The binder covers a stretch of β-strands on holo-[acyl-carrier-protein] synthase from Sutterellaceae, a surface where hydrophobic side chains lie among polar and acidic ones. The binder is a nanobody (VHH), and it meets these strands mainly through CDR2 and CDR3, with help from CDR1 and the framework.

Target sequence: MIRGIGCDVVEVSRVADVLGKHGERFVERLLTENERPLYRKRKALGDSHALAFVASRWAVKEAVSKALGTGIAEDVTFQSMEVMHNAKGAPLMLFKDPLKERLMQEGLFVHVSITDEKSVVAAFAVAEQRS

Starting nanobody: QVQLVESGGGLVQAGGSLRLSCAASGYGLEIKAAGWFRQAPGKEREGVAAMLVAPDLTLYADSVKGRFTISRDKGKNTVYLQMDSLKPEDTATYYCAAILKSSGGGISEHWGQGTQVTVSS

The predicted pose of the binder on its target:
């Protein structure tokens, strides 16, 4: 059963602007401790790789928050969502407590699709209620 | 300016079928992900069907599973909702939403303006 759908689009230039204004504090707020090593690897490859990575995580977390019905609010925070990849390289959403527990109690699973080009990332998220 | 255009709505008897279309306006646009929503008067909007291209995934609301089918055309610029075995409870305004990718590299989110589906008993 579909409980919600969300989408979001983040331009790489918007990321550059936010990092220019707030520095690495934004990255620390957006990314979990498990995501930060992935960011650092991309930053070592160059600024464009780092900006694209941040845009990707930002778009996904916004889209997922919309699919969950609240946006970034309450137990749906940048730190309660973590984007990893499965063995096939597809994005895998992981959640941290208390959000993780609530989603388990509600029987909610979240699926994401990420589409990117040179200067923009889009994310589409679906919250599925099982049984 | 890019728009999603819904069509195929109308009045149908219970047990009948309709096929809704959601077409990206403009040349060189590809739908990368899409969803169908519906809203009946006095009710909240609910998701009906979703299609992701990567990963390849389709999902349905339980109320329509087995009756409705979401698909995308070969040109990748139109998404369909085939609605079979329609019930009066399916009466609503149907909206599509999609992520569109242009041949020029732009990516954007769009919502259609809605098409009415009315199922009479």
């Amino acid at each position: 059963m579909i409980r919600g759908i969300g989408c979001d689009v983040v331009e790489v230039s918007r990321v550059a602007d936010v990092l220019g204004k707030h520095g690495e504090r934004f990255v620390e707020r957006l990314l979990t401790e498990n995501e930060r090593p992935l960011y650092r690897k991309r930053k070592a490859l160059g600024d464009s790789h780092a900006l694209a990575f941040v845009a990707s995580r930002w778009a996904v977390k916004e889209a997922v928050s919309k699919a969950l019905g609240t946006g970034i609010a309450e137990d749906v925070t940048f730190q309660s969502m973590e984007v990893m990849h499965n063995a096939k390289g597809a994005p895998l959403m992981l959640f941290k407590d208390p959000l993780k527990e609530r989603l388990m109690q509600e029987g909610l699973f979240v699926h994401v699709s990420i589409t990117d080009e040179k200067s923009v990332v889009a994310a589409f998220a679906v919250a599925e209620q099982r049984s | 300016q890019v728009q999603l255009v819904e069509s195929g709505g109308g009045l149908v008897q219970a047990g009948g079928s309709l096929r809704l279309s959601c077409a990206a306006s403009g040349y060189g646009l590809e739908i990368k992900a899409a969803g169908w929503f519906r809203q009946a008067p006095g009710k909240e909007r609910e998701g009906v069907a979703a299609m992701l291209v990567a990963p390849d995934l389709t999902l349905y609301a339980d109320s329509v599973k087995g009756r409705f089918t979401i698909s995308r055309d070969k040109g990748k610029n139109t998404v369909y909702l085939q609605m079979d075995s329609l019930k009066p409870e399916d009466t609503a305004t149907y909206y599509c939403a999609a992520i569109l990718k242009s041949s020029g590299g732009g990516i954007s989110e769009h919502w259609g303006q809605g098409t009415q589906v009315t199922v009479s008993s």

Residues are numbered sequentially along each chain, not by an antibody scheme, and all mutations are in the binder. Every structure and outcome here is computed; none is measured.

## Mutant 1: A50->W

What happens when A50->W puts a large aromatic ring into CDR2?

Prediction: The mutant is inferior to the starting design by the score. Binder A50 rests against target V126, whereas the tryptophan version cannot be placed reliably on the target. There may be too little room for the ring, and alanine stays.

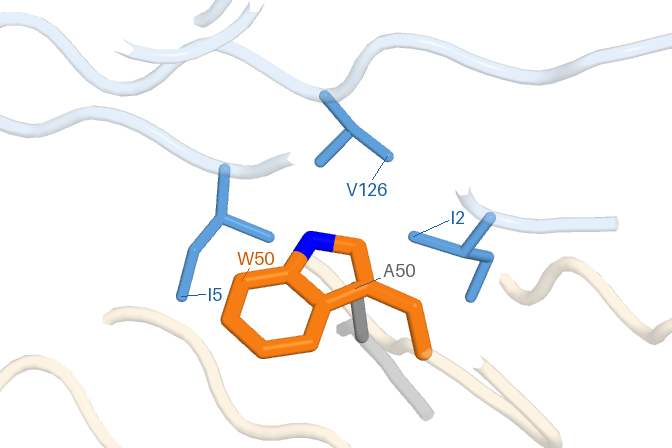
A50->W with target I2, I5 and V126, showing the old side chain in gray, the new one in orange and the target's residues in blue. Here and below, any dashes link polar atoms that lie close in one sampled model; the text counts only contacts that most of the models share.

## Mutant 2: L52->N

How does the polar swap L52->N fare in CDR2?

Prediction: It is expected to reduce affinity, so leucine stays. Binder L52 lies against target H111, S113 and F124, and with asparagine no dependable binding arrangement emerges. An amide is probably a poor substitute for a hydrocarbon beside the phenylalanine ring.

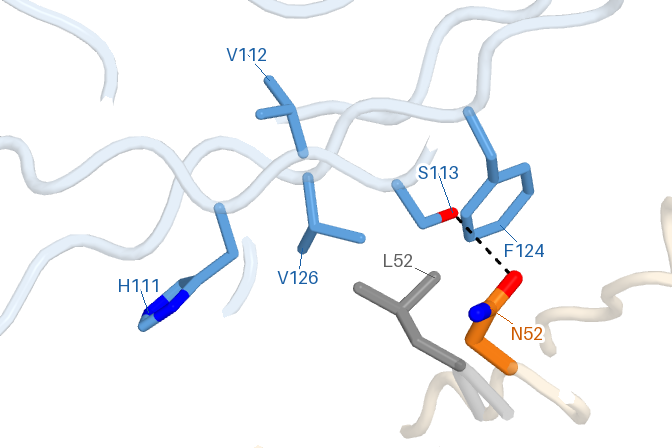
L52->N with target H111, V112, S113, F124 and V126.

## Mutant 3: P55->N

What does P55->N, which removes a CDR2 proline, do?

Prediction: The mutation is harmless but brings no gain, and it is not kept. Proline only grazes target V112 and S113, while asparagine hydrogen-bonds to the V112 backbone. Among other shifts, binder Y60 gains a backbone hydrogen bond with target I2, and binder A54 loses its own to target S113. The gains and losses may cancel.

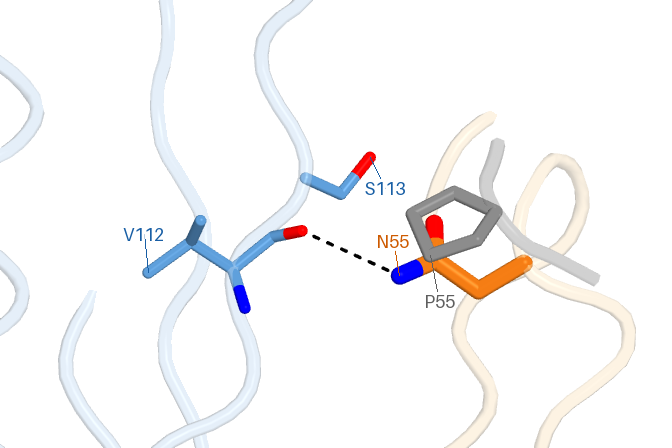
P55->N beside target V112 and S113.

## Mutant 4: E109->L

What follows when E109->L trades a CDR3 acid for a hydrophobic residue?

Prediction: This mutant ranks far higher and becomes the best design so far. Glutamate contacts only target C7, but leucine extends across C7, D8 and V9. It plausibly fits this strand better while removing a negative charge near target D8. The backbone bond between binder Y60 and target I2 also appears, although binder K32, L52 and I99 lose touch with target T115, H111 and C7, respectively.

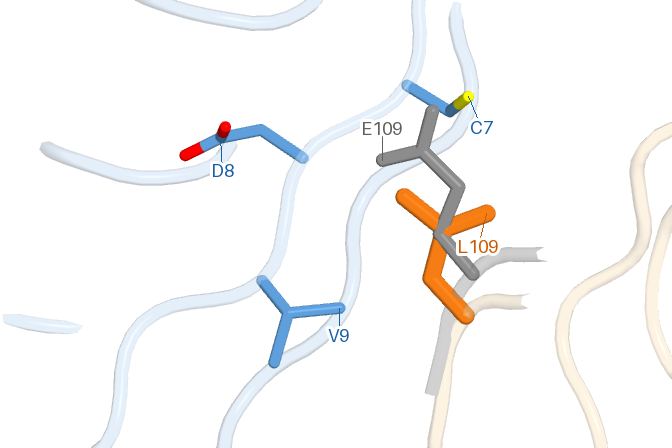
E109->L with target C7, D8 and V9.

## Mutant 5: L109->V

How does shortening the new leucine, L109->V, compare?

Prediction: Valine ranks lower, and leucine remains. The shorter side chain keeps target C7 but gives up D8 and V9, which suggests that this position needs reach as well as hydrophobicity.

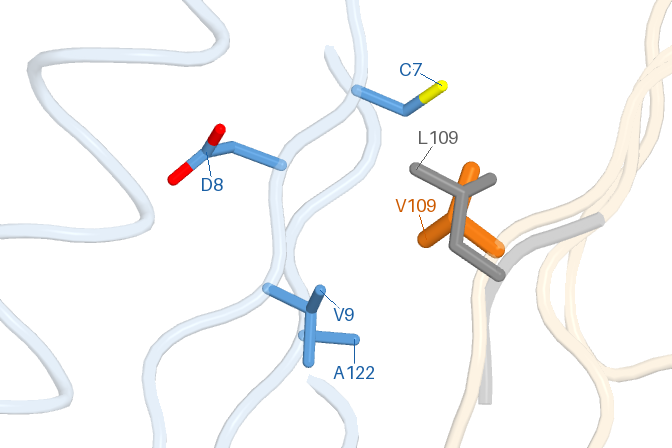
L109->V with target C7, D8, V9 and A122.

## Mutant 6: L59->F

What is the effect of the aromatic substitution L59->F in CDR2?

Prediction: It is predicted to be harmful and is dropped. Leucine sits against target I2, V126 and E128, and phenylalanine adds H111. However, binder A50 parts from target V126, and the bond from binder A54 to target S113 is lost. The ring may make room for itself by displacing its neighbours.

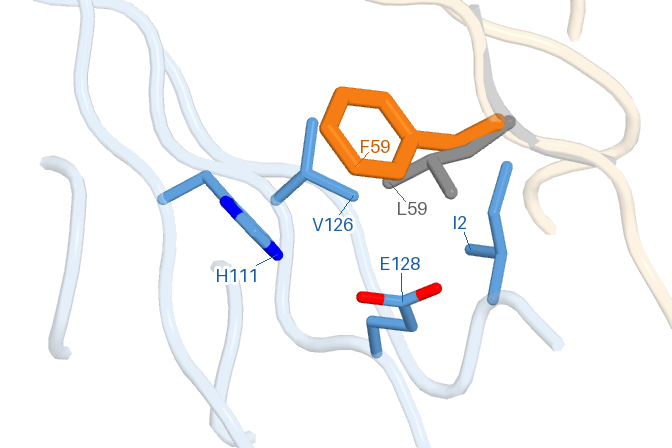
L59->F with target I2, H111, V126 and E128.

## Mutant 7: L59->R

And what about a positive charge at the same place, L59->R?

Prediction: Arginine is inferior by the score, so leucine stays. It retains leucine's partners and forms a salt bridge with target E128, but it also comes close to target R130. Repulsion there, or the cost of holding a charge against hydrophobic residues, may outweigh the bridge.

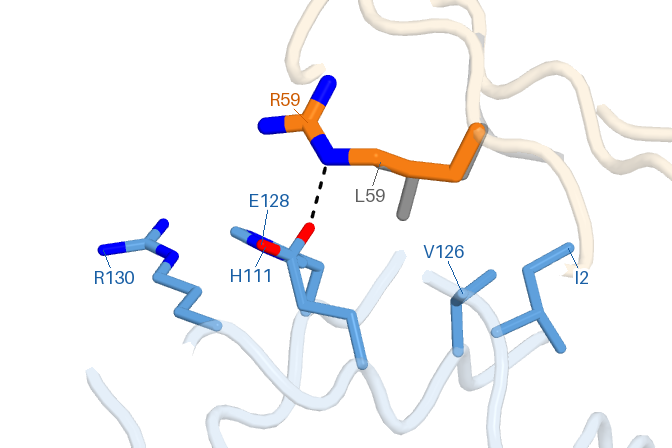
L59->R with target I2, H111, V126, E128 and R130.

## Mutant 8: G105->Q

Does giving a CDR3 glycine a side chain, G105->Q, change anything?

Prediction: The ranking is essentially unchanged, and glycine is retained. It brushes target E117, while glutamine finds no lasting partner on the target and probably faces solvent.

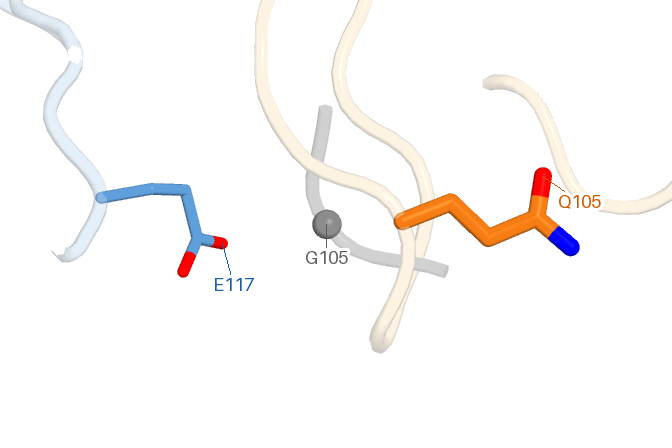
G105->Q with target E117.

## Mutant 9: L109->Y

How does CDR3 respond to the larger side chain of L109->Y?

Prediction: Affinity is expected to fall, and leucine is kept. Like valine, tyrosine holds on to target C7 but loses D8 and V9. Since both a smaller and a larger residue do worse, leucine's shape seems to matter.

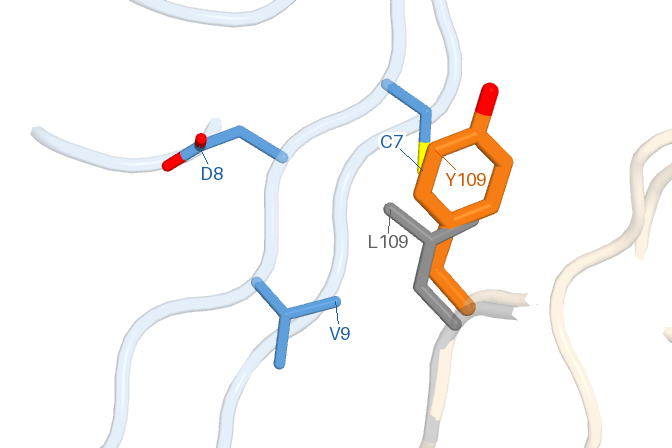
L109->Y with target C7, D8 and V9.

## Mutant 10: I107->V

What comes of trimming a carbon from CDR3 with I107->V?

Prediction: The mutant is superior by the score, and V107 joins L109 in the best design so far. Valine keeps isoleucine's contacts with target T115, D116 and E117 but not V120, while binder K101 now meets target T115. The smaller residue may let the loop settle more comfortably.

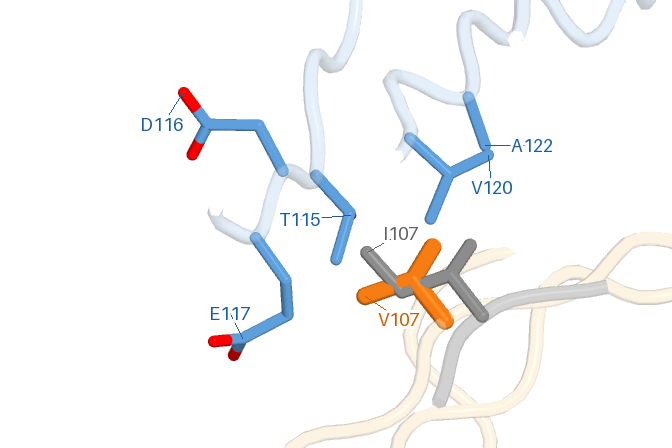
I107->V with target T115, D116, E117, V120 and A122.

## Mutant 11: L59->F

With binder V107 in place, how does L59->F fare?

Prediction: It ranks far lower and is discarded. Phenylalanine again adds target H111, and again binder A50 and A54 lose their hold on target V126 and S113. The repetition supports the idea of crowding, though the contacts do not explain the larger penalty.

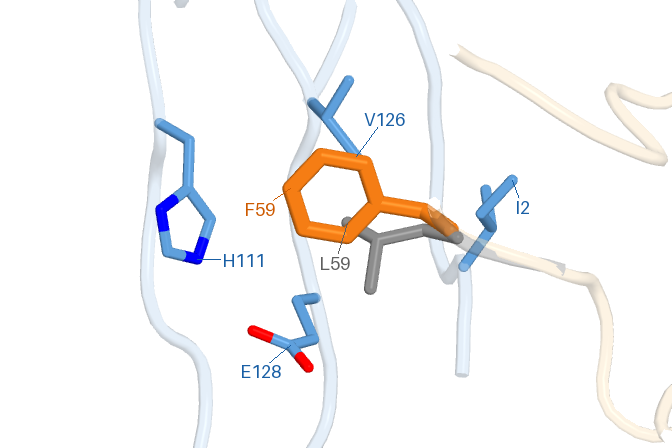
L59->F among target I2, H111, V126 and E128.

## Mutant 12: P55->N

What does P55->N do to the present best design?

Prediction: It is once more harmless without being helpful, so proline stays. A glancing contact with target V112 becomes a hydrogen bond to its backbone, but the bond from binder A54 to target S113 disappears. This looks like an even exchange.

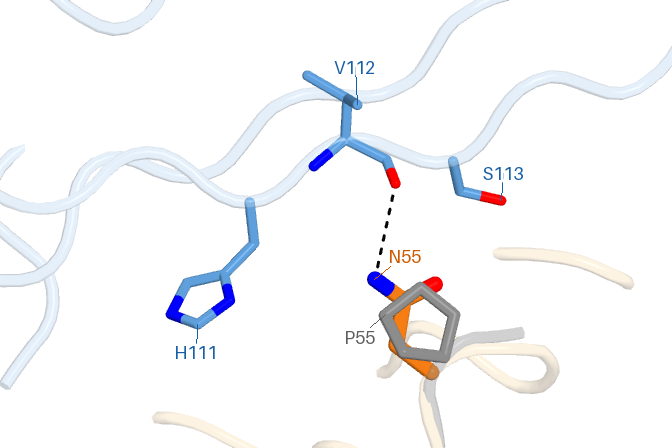
P55->N with target H111, V112 and S113.

## Mutant 13: L57->Y

What happens when L57->Y brings a ring and a hydroxyl into CDR2?

Prediction: The mutation is expected to reduce affinity sharply and is rejected. Tyrosine preserves leucine's contact with target H111 and hydrogen-bonds to target E128, while binder A54 loses its bond to target S113. Bulk may shift the loop, but P55->N loses the same bond harmlessly, so that loss alone does not explain the drop.

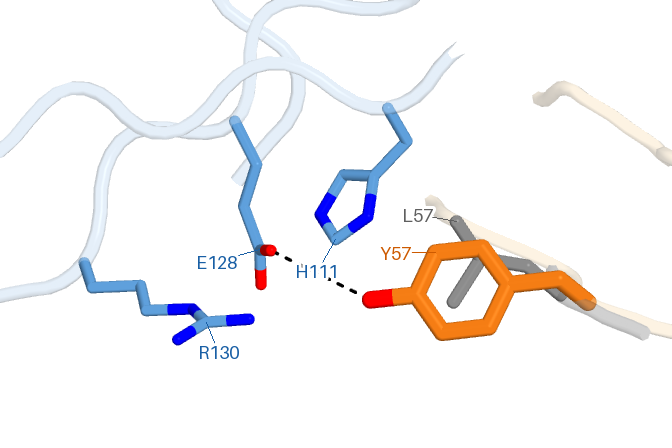
L57->Y with target H111, E128 and R130.

## Mutant 14: G35->S

How does a small addition to CDR1, G35->S, turn out?

Prediction: Serine is predicted to be harmful, and glycine remains. Glycine scarcely reaches target F124, whereas serine presses against both I5 and F124, and binder L109 loses target D8. Placing a hydroxyl against hydrophobic side chains may cost more than the added contact returns.

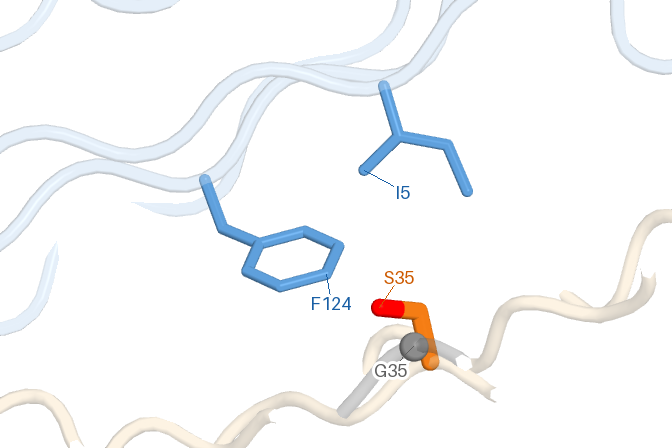
G35->S with target I5 and F124.

## Mutant 15: G106->R

What does a positive charge in CDR3, G106->R, do?

Prediction: It is expected to enhance affinity and is carried forward. Like glycine, arginine only skims target E117, with no salt bridge. The new hydrogen bonds lie nearby, from binder K101 to the backbone of target D116 and from the backbone of binder V107 to target E117. Replacing glycine may steady the loop, and attraction to this acidic patch may also contribute.

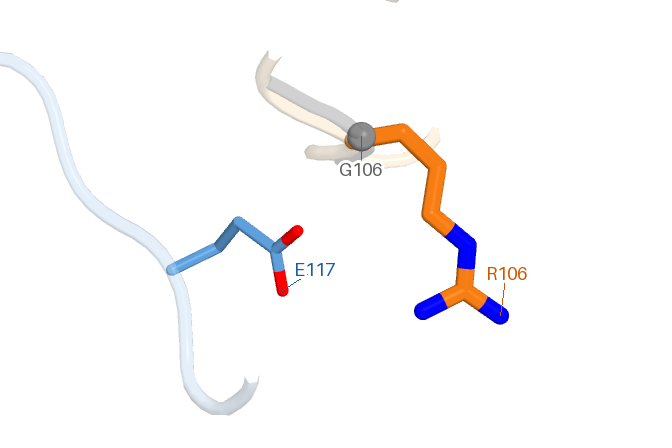
G106->R with target E117.

## The final design

The best design overall is E109->L/I107->V/G106->R. It ranks far higher than the start, and its interface is predicted with confidence.

Final sequence: QVQLVESGGGLVQAGGSLRLSCAASGYGLEIKAAGWFRQAPGKEREGVAAMLVAPDLTLYADSVKGRFTISRDKGKNTVYLQMDSLKPEDTATYYCAAILKSSGGRVSLHWGQGTQVTVSS

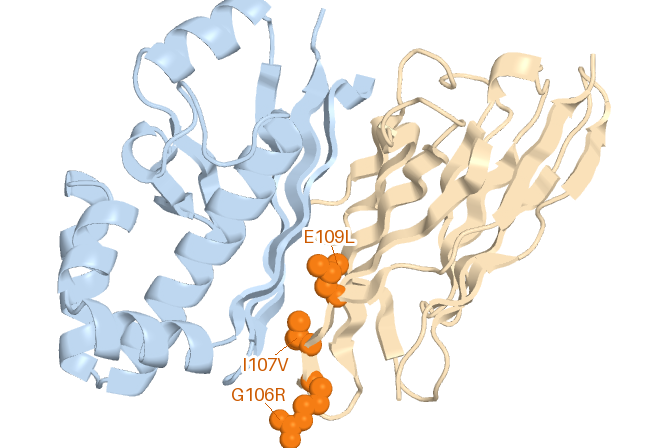
The whole final complex, with the target in pale blue, the binder in pale orange and the side chains changed by E109->L/I107->V/G106->R as orange spheres.

## What this target wants

In CDR3, the predictions favor leucine at 109, the source of the largest gain, lying along target C7, D8 and V9. They also favor a compact valine at 107 against target T115 to E117, and arginine over glycine at 106, apparently for an indirect effect.

In CDR2, they favor a small alanine at 50 against target V126, and leucines at 52, 57 and 59. Binder A33 and I99 on target F124, and binder F37 on target I5, extend the hydrophobic contact, though no mutant tests them. Backbone hydrogen bonds from binder A54, Y60 and V107 accompany this packing.

The predictions disfavor aromatic bulk at binder 50, 57, 59 and 109, as well as valine at 109, serine at 35, asparagine at 52 and arginine at 59. On these strands, a well-fitted aliphatic side chain is generally favored over a larger one that offers an extra contact, hydrogen bond or salt bridge.